Interviewer: The target is Immunity protein 10 from Actinomycetes, possibly a single domain of it: MSYRFVARAVGVEIDPDGYFIEAGVAEGPDGSGFVLLFMCDGAEPDEQDVSLGLDTHCVVTADQGTAYGCVREAVLTDDVLRVSLDPSSLDALRLEDAEIEAVLEAPAEDIARFREVLARVLAYGREDARPVRVAI

The starting minibinder is: SNLDLSFLSPKEKKKFYEIVKIAKEKKYSRKEIIKAVKKAASEGDIDPNKAKVVIAKVRYVVFVVKGLFEAFQ

Designer: All structures and outcomes here are model predictions, so experiments might show something different.

Interviewer: What happens with the binder edits Leu3→Val and Lys57→Arg?

Designer: Predicted affinity rises, and both edits are kept. Lys57 hydrogen-bonds to the target's Gln64, while arginine's broader tip also reaches Thr66. That may help despite the target's positive Arg94 nearby, though the pose also shifts. Either residue at position 3 only grazes Gln64.

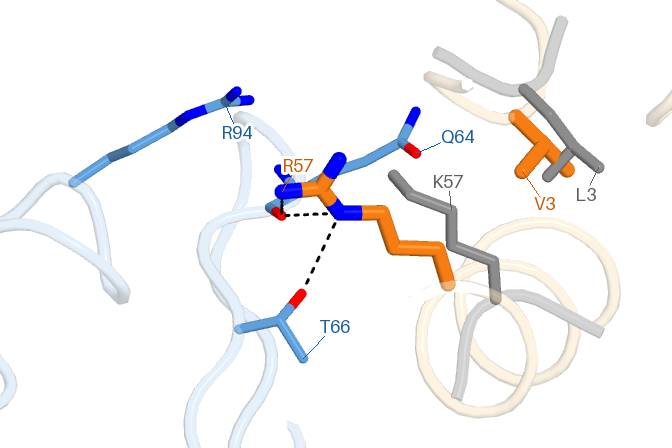
Lys57→Arg and Leu3→Val near target Gln64, Thr66 and Arg94, with old side chains gray, new ones orange and target residues blue. In every panel, a dashed line is a polar contact in that particular model; the text follows the consensus of the predictions, so the two can differ.

Interviewer: What about Lys38→Leu, Ala41→Leu and Arg59→Gln?

Designer: That is a large predicted loss, with no reliable pose. In the best design so far, Lys38 pairs with the target's Asp41 and Asp49, and Arg59 also pairs with Asp41. Neutral replacements cannot form those salt bridges, a plausible cause, though crowding of target Leu52 by the new Leu41 is possible too.

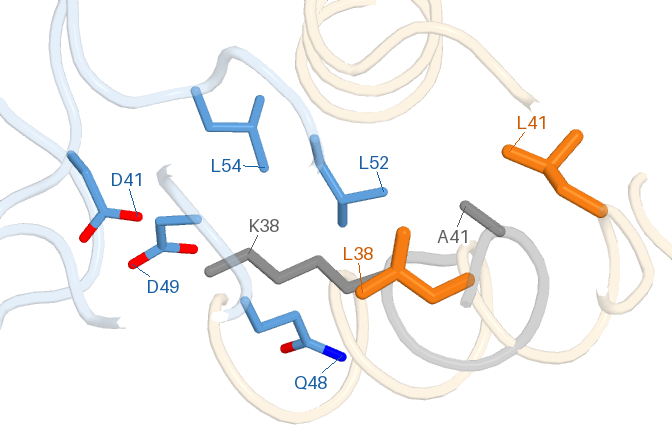
Lys38→Leu and Ala41→Leu, overlaid on the earlier pose near target Asp41, Asp49 and Leu52.

Interviewer: And Lys39→Trp with Arg57→Glu?

Designer: Predicted affinity is essentially unchanged, so neither is kept. Position 39 still only brushes the target's Gln48. In a shifted pose, Glu57 rests against target Gln64 without arginine's hydrogen bonds, but removing the like charge near target Arg94 may compensate.

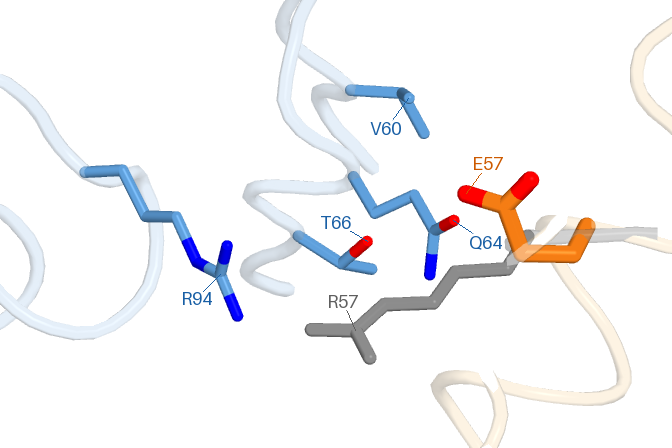
Arg57→Glu near target Gln64, Thr66 and Arg94.

Interviewer: How do Tyr60→Phe, Lys66→Glu and Glu70→Asn fare?

Designer: The modelled interaction gets stronger, and all three carry forward. Phe60 gives up tyrosine's hydrogen bond to the target's Ala62 but stays against Leu37 and Val60, which suit a nonpolar ring. The binder's Asn70 gains a backbone hydrogen bond with target Val10, while position 66 makes no lasting contact. No edit can take sole credit.

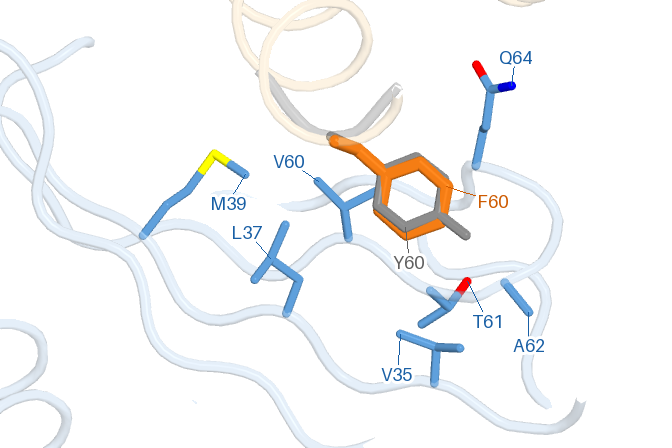
Tyr60→Phe among target Leu37, Val60 and Ala62.

Interviewer: What does Asn2→His with Arg59→Asp do?

Designer: Predicted affinity falls. His2 preserves the backbone bond to the target's Gln64, so position 59 is the likelier cause. Arginine there forms salt bridges with target Glu22 and Asp41, whereas aspartate loses them and puts a negative charge beside Glu22.

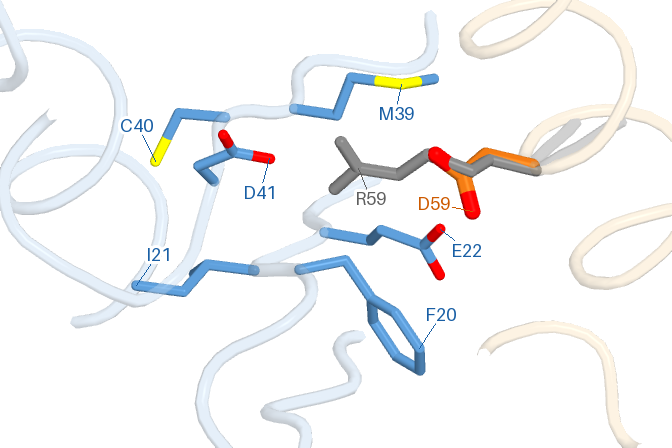
Arg59→Asp near target Glu22, Met39 and Asp41.

Interviewer: Suppose we take Val3→Leu, Lys52→His, Asn70→Glu and Ala71→Gly.

Designer: The modelled interaction weakens. His52 still meets the target's Leu54 and Tyr68 but loses Gly53. Glu70 drops the backbone bond to target Val10, and Gly71 lacks the methyl group that touches target Pro29. Leu3 changes little, and the small losses may add up.

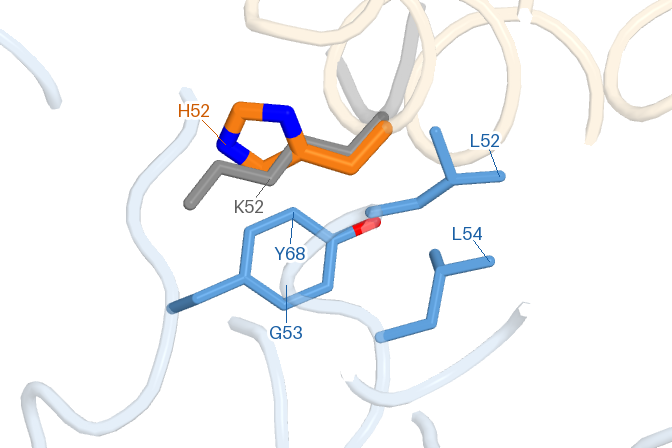
Lys52→His beside target Gly53, Leu54 and Tyr68.

Interviewer: What about Asn2→Ser, Arg30→Lys, Ile34→Val and Leu68→Gly?

Designer: This is a predicted gain, and the candidate becomes the best design so far. The contacts don't explain why. Ser2 keeps the backbone bond to the target's Gln64, and Lys30, like arginine, lies against Phe20 and pairs with Glu22. Position 34 stays off the interface. Gly68 loses leucine's contact with target Glu13, though its flexibility might help the binder's tail settle.

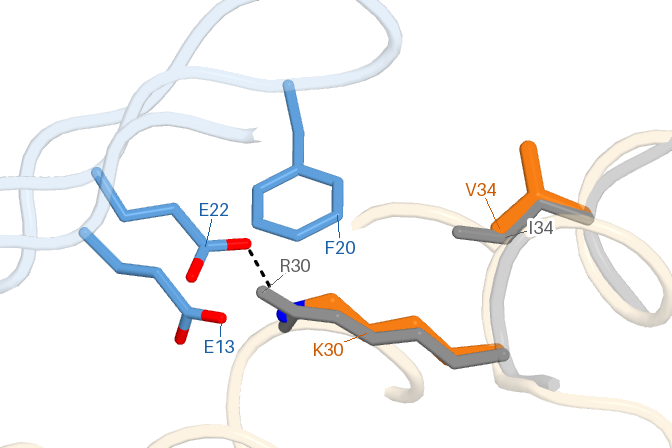
Arg30→Lys and Ile34→Val, with target Glu13, Phe20 and Glu22.

Interviewer: How about Ser1→Gln, Ser42→Asp and Glu66→Lys?

Designer: They are predicted to be tolerated, without benefit, and are not kept. Asp42 hydrogen-bonds to the target's Gln48 as serine does. Gln1 makes only glancing contact, and Lys66 removes a like charge near target Glu13 without forming a salt bridge.

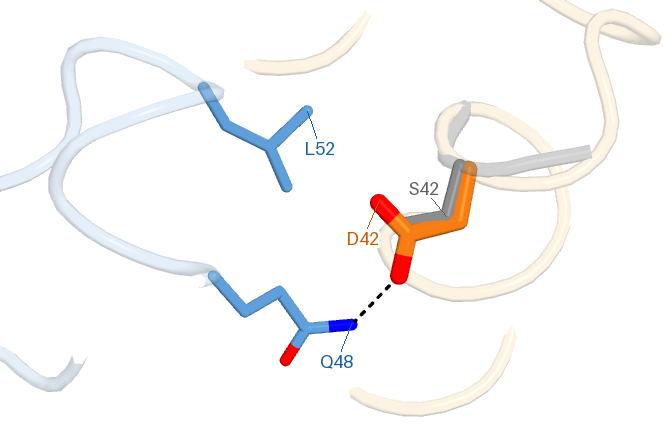
Ser42→Asp near target Gln48 and Leu52.

Interviewer: And Gly68→Leu with Phe69→Leu?

Designer: The pair is predicted to be damaging. Phe69 spreads over a target patch that includes Ala9, Val10, Gly24, Ala26 and Val35, where small side chains leave room for a flat ring. Leu69 leaves it for target Asp30, and Leu68's new contact with Ala9 apparently cannot compensate.

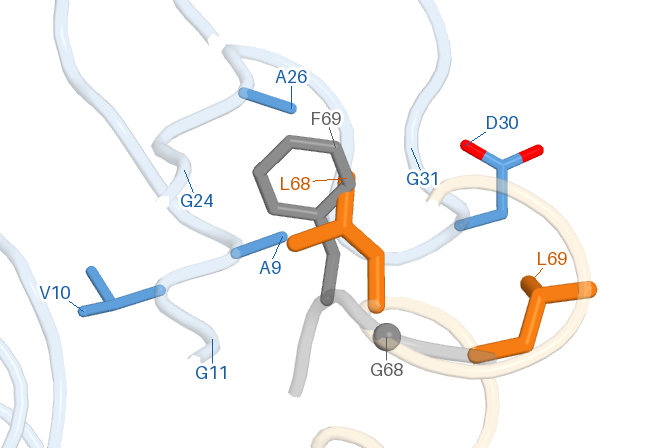
Phe69→Leu and Gly68→Leu near target Ala9, Gly24 and Asp30, with the old binder overlaid on the new pose.

Interviewer: What happens with Ala41→Phe and Phe69→Met?

Designer: Predicted affinity drops, even though Phe41 makes fuller contact with the target's Leu52 than alanine does. Met69 stays on the patch but loses target Val10, Gly31 and Val35, suggesting that a flexible chain covers it less well than a ring.

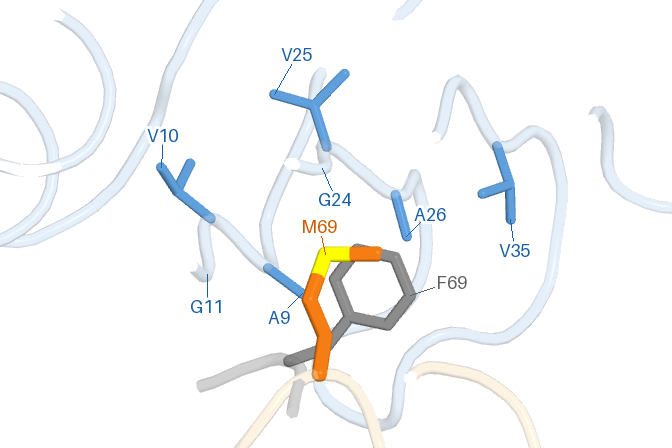
Phe69→Met near target Ala9, Val10, Ala26 and Val35.

Interviewer: And Arg57→Lys, Phe60→Ser, Phe63→Thr and Phe69→Leu?

Designer: The modelled interaction gets much weaker, and the pose shifts. Lys57 still bonds to the target's Gln64, but Ser60 only skims its Leu37 and Met39. Thr63 loses the ring's contacts around target Gly11 and Leu37, and Leu69 disengages. Losing so much nonpolar surface probably explains it.

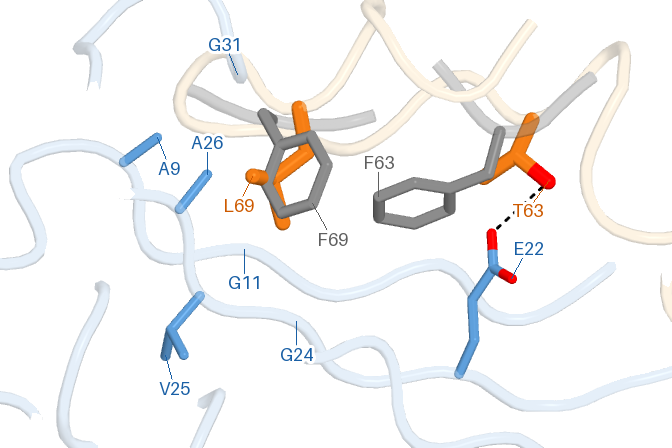
Phe69→Leu and Phe63→Thr, with target Ala9, Gly11, Glu22 and Gly24.

Interviewer: What about Arg57→Leu with Arg59→Tyr?

Designer: Predicted affinity falls sharply, and the binder cannot be placed with confidence. Leucine cannot make Arg57's hydrogen bonds, nor tyrosine Arg59's salt bridge to target Asp41. Since glutamate was tolerated at 57, I suspect position 59 more.

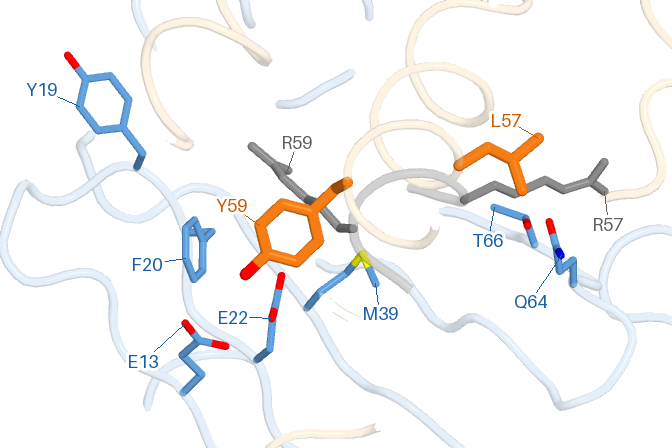
Arg59→Tyr and Arg57→Leu, overlaid on the earlier pose near target Tyr19, Met39, Gln64 and Thr66.

Interviewer: How do Val3→Leu, Lys30→Ala, Lys52→His and Phe60→Tyr do?

Designer: They bring a large predicted loss and an uncertain pose. Alanine cannot replace Lys30's salt bridge to the target's Glu22 and is probably too short to reach Phe20. His52 also appeared in an earlier weakened candidate, while Leu3 and Tyr60 restore starting residues. The blame can't be divided.

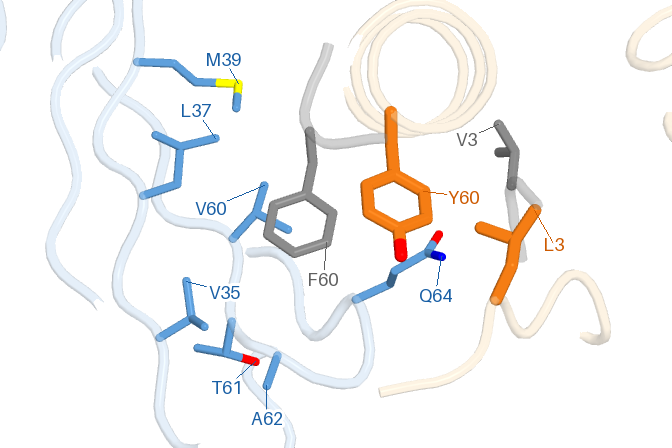
Phe60→Tyr and Val3→Leu, overlaid on the earlier pose near target Leu37, Val60 and Gln64.

Interviewer: Take Asp4→Tyr, Arg57→Glu, Phe60→Leu and Phe69→Glu.

Designer: These are predicted to be severely damaging. The binder adopts a different pose, where none of the new residues holds a contact. Asp4's salt bridge to the target's Arg94 is gone, along with the packing of both rings. Glutamate is probably a poor match for Phe69's nonpolar patch.

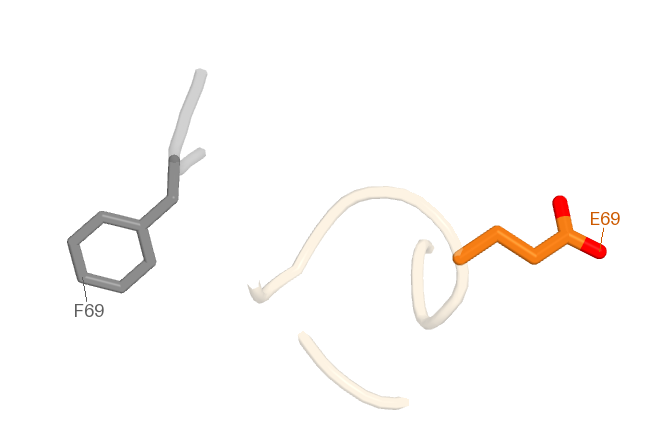
Phe69→Glu, with the old binder overlaid on the new pose and no target residue near enough to draw.

Interviewer: And Lys39→Gln with Ser42→Asp?

Designer: The modelled interaction holds about steady, and neither is adopted. Gln39, like lysine, hardly meets the target's Gln48, while Asp42 preserves the hydrogen bond to it. This edge seems permissive.

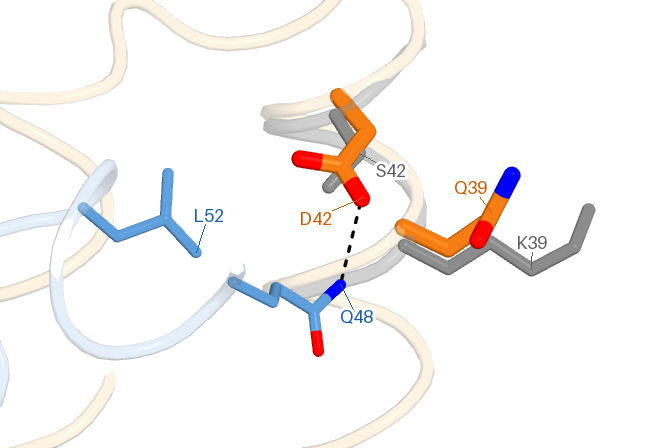
Ser42→Asp and Lys39→Gln near target Gln48 and Leu52.

Interviewer: What about Glu66→Lys with Ala71→Asn?

Designer: There is no clear predicted gain or loss, so the best design so far stands. Lys66 finds no steady partner. Asn71 trades alanine's contact with target Pro29 for a hydrogen bond to the target's Val12 backbone, perhaps an even exchange.

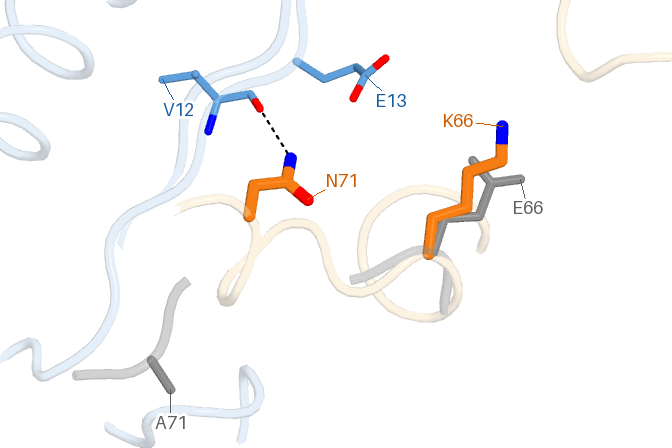
Ala71→Asn and Glu66→Lys near target Val12 and Glu13, with the old binder overlaid on the new pose.

Interviewer: And Arg57→Gly, Val64→Ile, Phe69→Tyr and Asn70→Lys?

Designer: Predicted affinity falls steeply. Gly57 loses the hydrogen bonds to the target's Gln64 and Thr66 and may loosen its own helix. Tyr69 retains only target Gly24, perhaps because its hydroxyl fits the patch poorly. Lys70 loses the backbone bond to target Val10, while binder position 64 has little contact to lose.

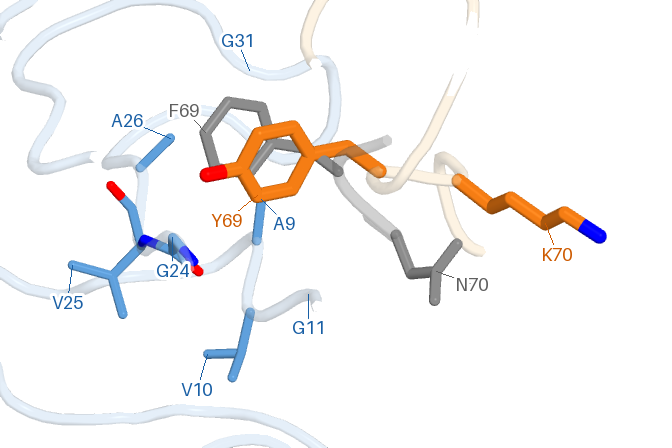
Phe69→Tyr and Asn70→Lys, with target Val10, Gly24 and Ala26.

Interviewer: Which design comes out best overall?

Designer: The one combining Asn2→Ser, Leu3→Val, Arg30→Lys, Ile34→Val, Lys57→Arg, Tyr60→Phe, Lys66→Glu, Leu68→Gly and Glu70→Asn. Its predicted binding is far stronger than the starting design's, and its modelled interface is confident.

Its sequence is: SSVDLSFLSPKEKKKFYEIVKIAKEKKYSKKEIVKAVKKAASEGDIDPNKAKVVIARVRFVVFVVEGGFNAFQ

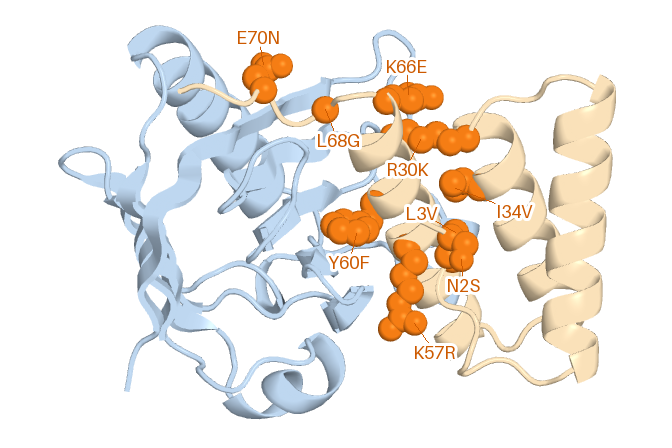
The final complex, with the target pale blue, the binder pale orange and side chains that differ from the start as orange spheres.

Interviewer: What does this target want from a binder?

Designer: The predictions favor phenylalanines at binder positions 60, 63 and 69, covering the target's strands around Leu37, Gly11 and Ala26. The case is strongest at 69, where every candidate replacing the ring has lower predicted affinity.

They also favor long, positive side chains facing the target's acids: binder Arg59 and Lys38 toward Asp41, and Lys30 toward Glu22. Lys52 lies against target Leu54 and Tyr68, while binder Asp4, Arg57 and Asn70 add polar links to target Arg94, Thr66 and Val10, respectively. Binder positions 39, 42 and 66 look forgiving.

Because the edits come in groups, these individual roles are inferences. Still, the predictions argue against shrinking the rings or making them polar, removing the positive charges at 30, 38 or 59, and placing an acid at 59.